# Side-chain swaps in a minibinder against a Bacillus DUF7668 protein

Target, a DUF7668 domain-containing protein from Bacillus: MNQNETKEIIITSLKPIIQNLVDDNLSILSSNSQIESELTEQDIIEEINLYPGTMTLPPDNAYHNWDKTIHLFEKDKPIKVENLTLTDHLDFDLFFDNKLSDLTLQCNIYEDNHSNLSIKIENIHVL

Starting minibinder, 65 residues: RITERVYKARPRNVDYILRKAGEIETFEEDGNTVRVYERGRYRYRIEQFERDGQLYLRIIEEKIN

In silico complex, binder last:
């Protein structure tokens, strides 16, 4: 799978996560196992509420601004957790009042035994 | 409260991490370029090193309040 195919898979998985954050549907993220166990829904709510303004949906082109809005980091040594392998970390800059902000969503990217990708929120804070 | 992550890095990843950072203390330690700064509620220590021609970043992040 080439880099462009991987990026499209990541975007496809990321968009619903961002939509649910904007819509304050954190229980959906939890039920889909999309939040790391060390992070709570309350932790997410606190960081969002501390940030001035209202979170808004990113424009579609934000999902394609690699190395500007989306930053991918490859793990030096992939980490195996149960039947998943942590391979990458992703930072996505969130939008407030329809403007790019420095409140950043930090995610882990996992790969299963069938090369399917999944994304879990690791943290959200100002970078 | 303290996390450590090690990544294979590209030069753009370094530029991203240092975006908008205010005061950055930069020094050499054991052959690594080390950068220390605070941003928001976190203190960062970023160690940059090369191994076999590959750039790496070790990112240590501590929540301070």
């Amino acid at each position: 799978m080439n880099q462009n195919e991987t990026k499209e898979i990541i975007i496809t998985s990321l968009k619903p996560i961002i939509q649910n954050l904007v819509d304050d549907n954190l229980s959906i993220l939890s039920s889909n196992s999309q939040i790391e166990s060390e992070l709570t829904e309350q932790d997410i709510i606190e960081e969002i509420n501390l940030y001035p303004g209202t979170m808004t949906l990113p424009p579609d082109n934000a999902y394609h601004n690699w190395d500007k809005t989306i930053h991918l980091f490859e793990k030096d040594k992939p980490i195996k957790v149960e039947n998943l392998t942590l391979t990458d970390h992703l930072d996505f800059d969130l939008f407030f009042d329809n403007k790019l902000s420095d409140l950043t969503l930090q995610c882990n990217i996992y790969e299963d035994n069938h090369s399917n990708l999944s994304i879990k929120i690791e943290n959200i804070h100002v970078l | 409260r303290i996390t450590e992550r090690v990544y294979k890095a590209r030069p753009r990843n370094v530029d991203y991490i240092l975006r908008k950072a205010g005061e950055i203390e930069t020094f050499e330690e054991d052959g690594n370029t080390v950068r220390v700064y605070e941003r928001g509620r976190y203190r960062y220590r970023i160690e940059q090193f090369e191994r076999d021609g590959q750039l790496y970043l070790r990112i240590i992040e501590e929540k301070i309040n």

The site spans several of the target's strands and the loops beside them. It is rich in acidic residues, including D67, E74, D76, D91, D93 and E122, and also offers the rings of H71, F73 and H125. The binder's first strand pairs with the target's backbone at E74 and D76, its helix lies across target F73, and its later strands meet the target's C-terminal end.

Structures and outcomes here are all computed, with each verdict resting on a prediction model's interface score and none on an experiment. Each design makes one swap in the binder and is compared with the baseline, the best design so far.

## R to S at position 12

Q: What does R to S at position 12, in the binder's helix, do?

A: Predicted affinity rises, and this design becomes the baseline. Arginine forms a salt bridge with target D67, whereas serine hydrogen-bonds to it and stays in close contact. Binder R10 also gains a hydrogen bond to the backbone of target L72. A short polar side chain may hold D67 while letting the neighboring loop settle closer.

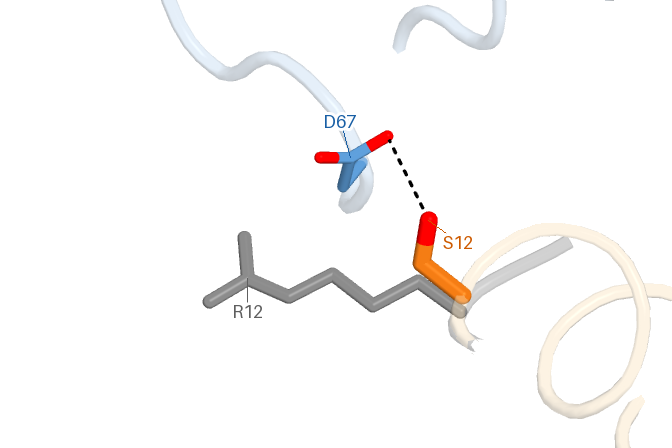
R to S at position 12 beside target D67, with the old side chain gray, the new one orange and target residues blue. Throughout, dashed lines are the polar contacts of just the one model drawn; some don't hold up in repeat predictions, and the text doesn't count them.

## Y to T at position 42

Q: How does Y to T at position 42, in the fourth strand, fare?

A: It is inferior by the score, so tyrosine stays. The tyrosine rests against target H125 and hydrogen-bonds to N123, while threonine only hydrogen-bonds to H125. Binder Y44 picks up contacts with target V126 and L127, but these apparently cannot replace the ring's reach and surface.

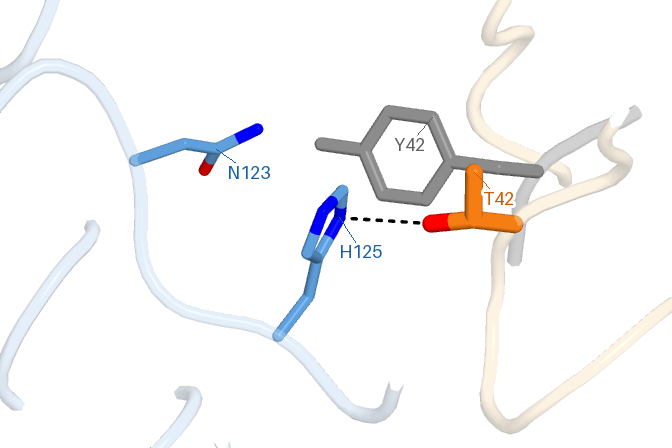
Y to T at position 42, with target N123 and H125.

## K to Q at position 20

Q: What follows from K to Q at position 20, in the helix?

A: Predicted affinity falls, and the swap is dropped. In the baseline, lysine makes a salt bridge with target D93, hydrogen-bonds to T104 and lies against L127. Glutamine only grazes L127, although binder Y44 gains a hydrogen bond to target H125. Losing the positive charge beside D93 is a likely cost.

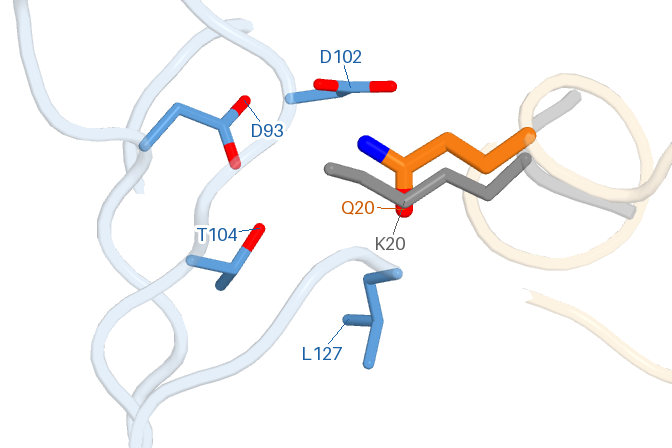
K to Q at position 20, with target D93, D102, T104 and L127.

## R to M at position 1

Q: Does R to M at position 1, the binder's N-terminus, matter?

A: The score is about level, and the baseline keeps arginine. Its contact with target E38 disappears and methionine finds no lasting partner, which suggests that this contact contributes little.

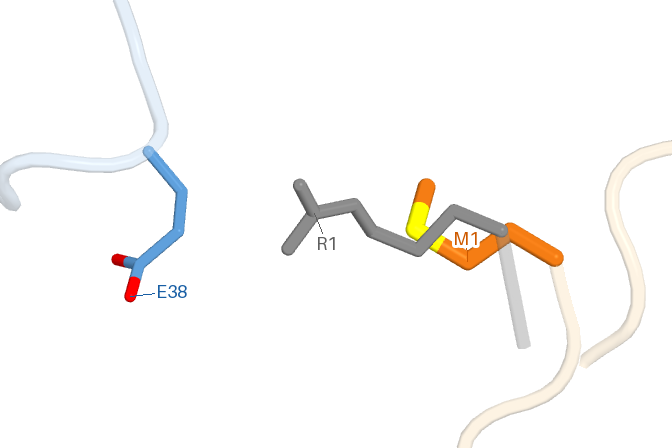
R to M at position 1, with target E38.

## R to N at position 5

Q: What happens with R to N at position 5, in the first strand?

A: The design is far superior by the score and takes over as the baseline. A salt bridge with target E122 gives way to a hydrogen bond with target K75. That lysine sits within the stretch this strand pairs with, so a compact, neutral amide may support the pairing better than a long, positive side chain.

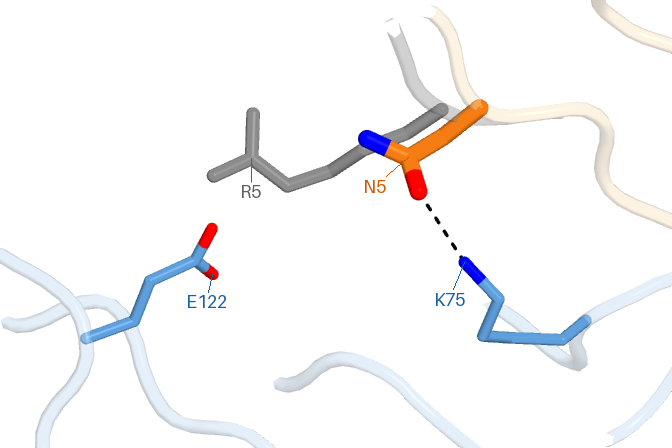
R to N at position 5, with target K75 and E122.

## I to L at position 17

Q: What is the effect of I to L at position 17, in the helix?

A: Predicted affinity falls, so isoleucine remains. It only brushes target F73 in the baseline, while leucine sits more fully against the ring and binder K8 gains a salt bridge with target E74. These contacts do not explain the decline.

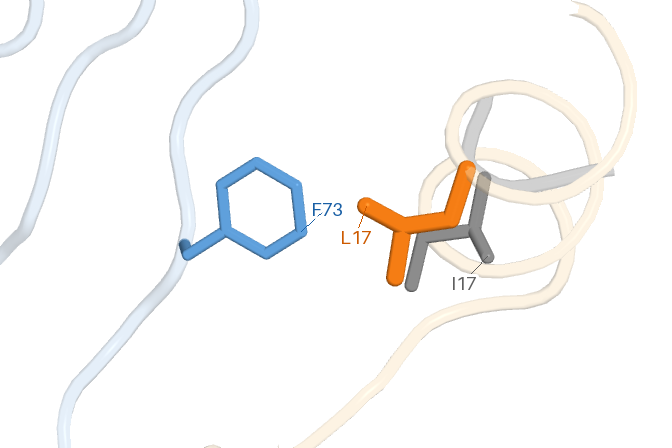
I to L at position 17, with target F73.

## K to S at position 20

Q: How does the helix take K to S at position 20?

A: Predicted affinity falls sharply, and lysine is retained. Serine loses the links to target D93 and T104 and scarcely reaches L127. New contacts from binder K8, Y16 and I17, to target E74, L127 and F73 respectively, do not compensate. Together with the glutamine design, this suggests that both charge and length count here.

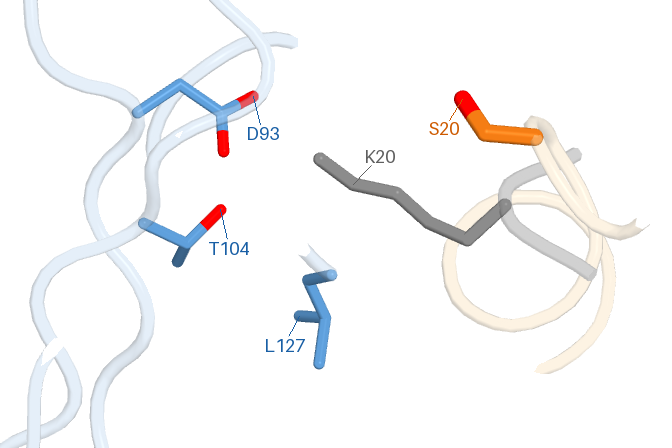
K to S at position 20, with target D93, T104 and L127.

## V to Y at position 6

Q: Where does V to Y at position 6, in the first strand, leave the design?

A: Predicted affinity is essentially unchanged, and valine stays. Tyrosine loses valine's packing against target D76 but preserves the backbone hydrogen bond to it. That bond, which needs no particular side chain, may be what matters.

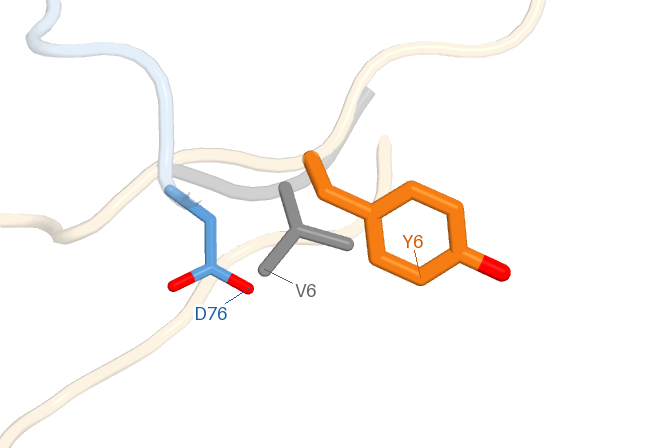
V to Y at position 6, with target D76.

## N to I at position 13

Q: What comes of N to I at position 13, in the helix?

A: By the score the design is inferior, and it is set aside. Asparagine touches target F73 and hydrogen-bonds to the backbone of L72. Isoleucine contacts target H71 and F73, but its side chain cannot make that bond, and binder S12 loses its hydrogen bond to target D67. These losses seem to outweigh new links from binder K8 and Y44 to target E74 and H125.

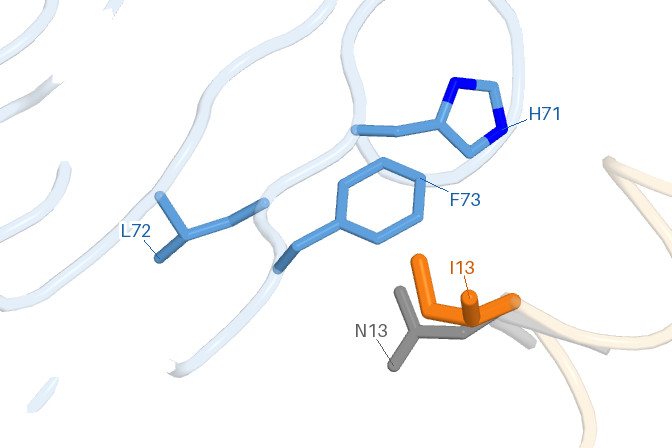
N to I at position 13, with target H71, L72 and F73.

## N to Y at position 5

Q: How does N to Y at position 5 compare with the baseline?

A: It is far inferior by the score, so asparagine stays. Tyrosine gives up the hydrogen bond to target K75 to lie against E122 and bond with it, while binder K8 gains a salt bridge to target E74. Arginine and tyrosine both engage E122 and both trail asparagine, pointing to a preference for a small K75 partner.

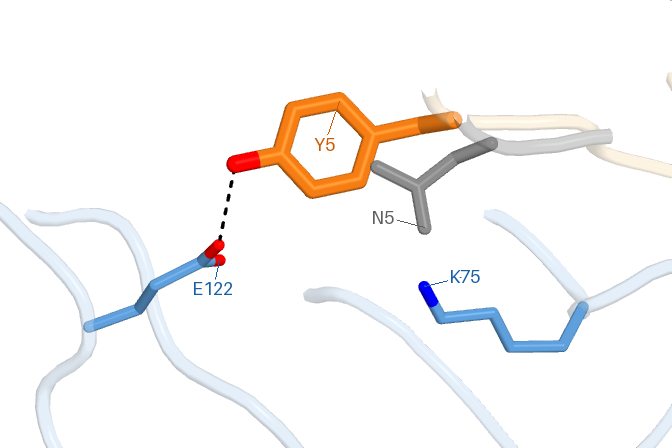
N to Y at position 5, with target K75 and E122.

## S to G at position 12

Q: What does S to G at position 12 change?

A: Predicted affinity falls, and serine is kept. Glycine loses serine's hydrogen bond and packing with target D67, and the baseline's salt bridge from binder R10 to D67 goes too. Small size alone seems insufficient, and glycine may also loosen the helix.

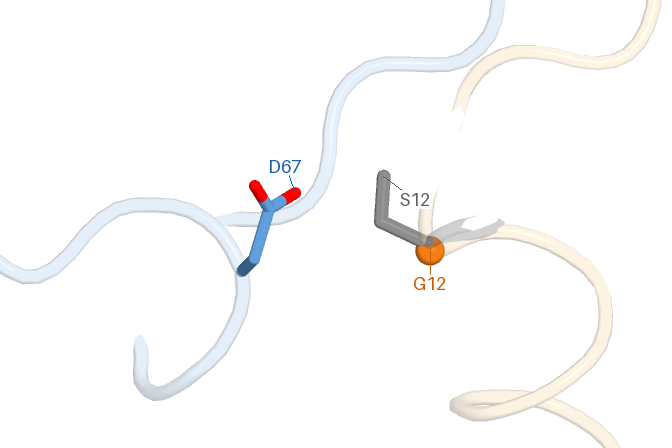
S to G at position 12, with target D67.

## V to K at position 6

Q: Does V to K at position 6 move the score?

A: The two designs come out about even, so the baseline stands. Lysine keeps valine's backbone bond and packing with target D76 and adds a salt bridge to it. Surface charge pairs often yield little because water competes for both partners, which may apply here.

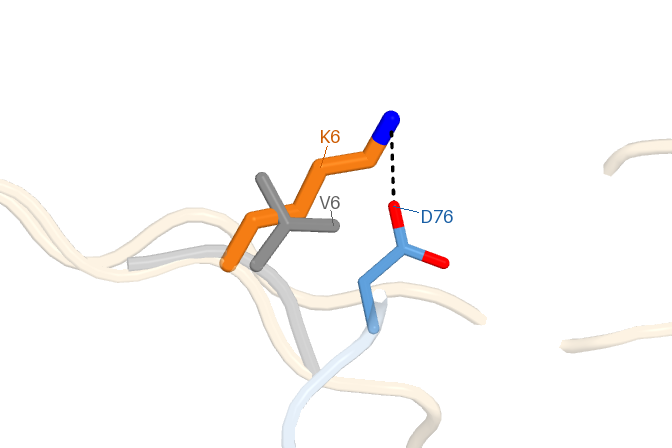
V to K at position 6, with target D76.

## Y to I at position 44

Q: What about Y to I at position 44, in the fourth strand?

A: This design is superior by the score and is the new baseline. Both side chains only skim target H125 and L127. The gains appear elsewhere: binder R41 forms a salt bridge with target E46 and leans on L50, and binder E61 hydrogen-bonds to target Q106. Isoleucine suits strands and may help the sheet seat differently.

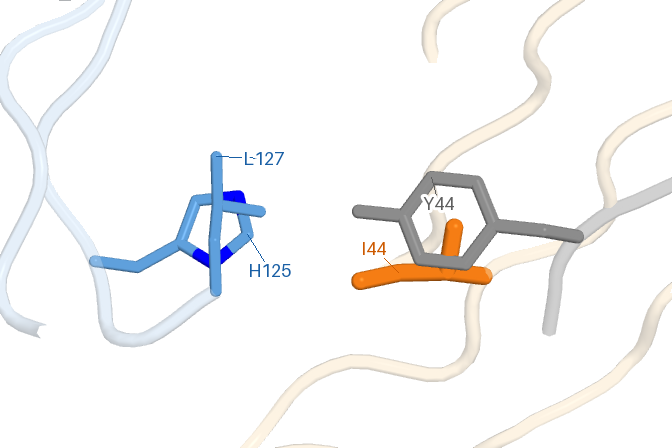
Y to I at position 44, with target H125 and L127.

## I to P at position 24

Q: How does I to P at position 24, in a loop, turn out?

A: Predicted affinity rises, and proline joins the baseline. Neither residue has a stable contact with the target, though binder I17 now rests against target F73. Proline may stiffen the loop and help position the helix indirectly.

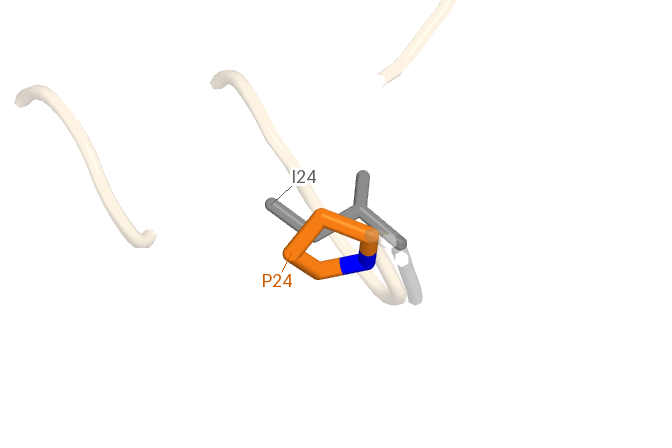
I to P at position 24, with no target residue near enough to draw.

## R to P at position 10

Q: How does R to P at position 10, in the loop before the helix, turn out?

A: The result is inferior by the score, and arginine stays. Proline loses the salt bridge to target D67 and the hydrogen bond to the L72 backbone. Binder S12 also lets go of D67, while binder K8 shifts its side chain from target D76 to E74. Arginine probably anchors this corner of the interface.

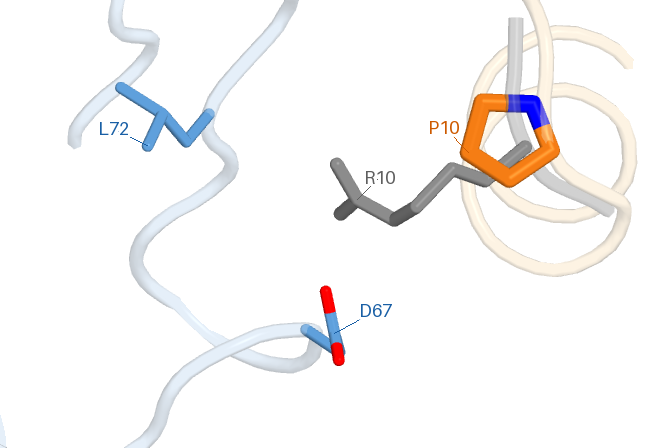
R to P at position 10, with target D67 and L72.

## K to M at position 8

Q: What results from K to M at position 8, in the first strand?

A: Predicted affinity holds roughly steady, and the swap is not carried forward. Both residues pair with the backbone of target E74 and touch D76, so the charge looks dispensable. Elsewhere, binder R1 and Y7 gain hydrogen bonds to target E38 and H89, while binder R10 loses its salt bridge to target D67.

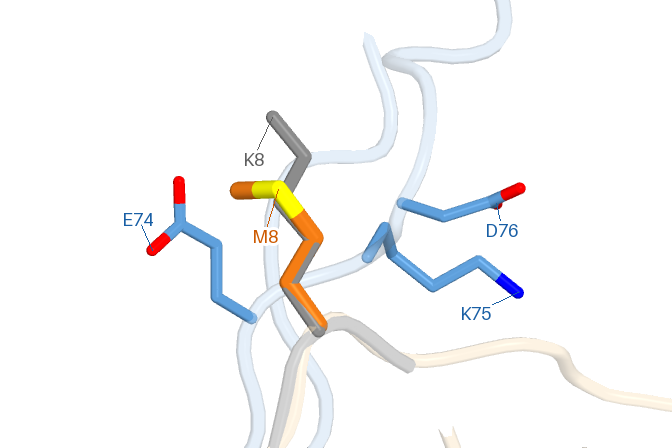
K to M at position 8, with target E74, K75 and D76.

## The top-ranked design

The best design combines R to S at position 12, R to N at position 5, Y to I at position 44 and I to P at position 24. It is far superior to the start by the score, and its interface is predicted with confidence.

Final sequence: RITENVYKARPSNVDYILRKAGEPETFEEDGNTVRVYERGRYRIRIEQFERDGQLYLRIIEEKIN

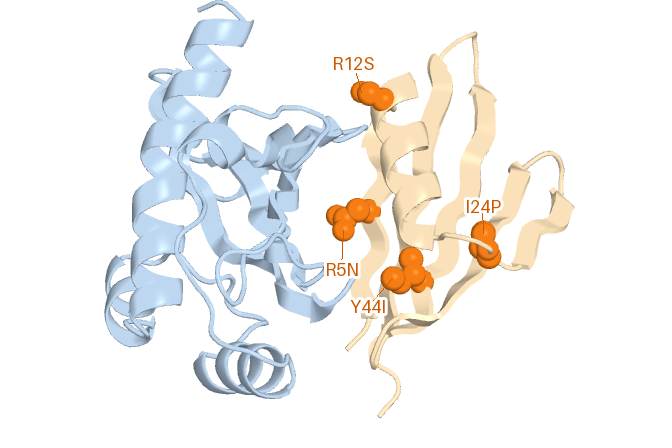
The final complex, with the target pale blue, the binder pale orange and the side chains that differ from the start as orange spheres.

## What this target wants from a binder

The predictions favor a first strand that pairs with target E74 and D76 through its backbone. Binder positions 6 and 8 tolerate the side chains tried, but position 5 strongly prefers a compact asparagine bonded to target K75 over arginine or tyrosine.

Around the helix, they favor specific polar partners: binder R10 and S12 for target D67, binder N13 for the target's L72 backbone, and the long, positive binder K20 for target D93. Binder Y7 and Y16 cover target F73, though neither is varied here.

Farther along, the favored binder has an aromatic Y42 against target H125, with isoleucine at 44 and proline at 24 apparently helping indirectly.

By these predictions, the swaps to avoid are those that strip polar contacts from binder positions 10, 12, 13 or 20, trade the ring at 42 for threonine, or put leucine at 17. An extra salt bridge or closer packing does not by itself raise predicted affinity, even on this acidic surface.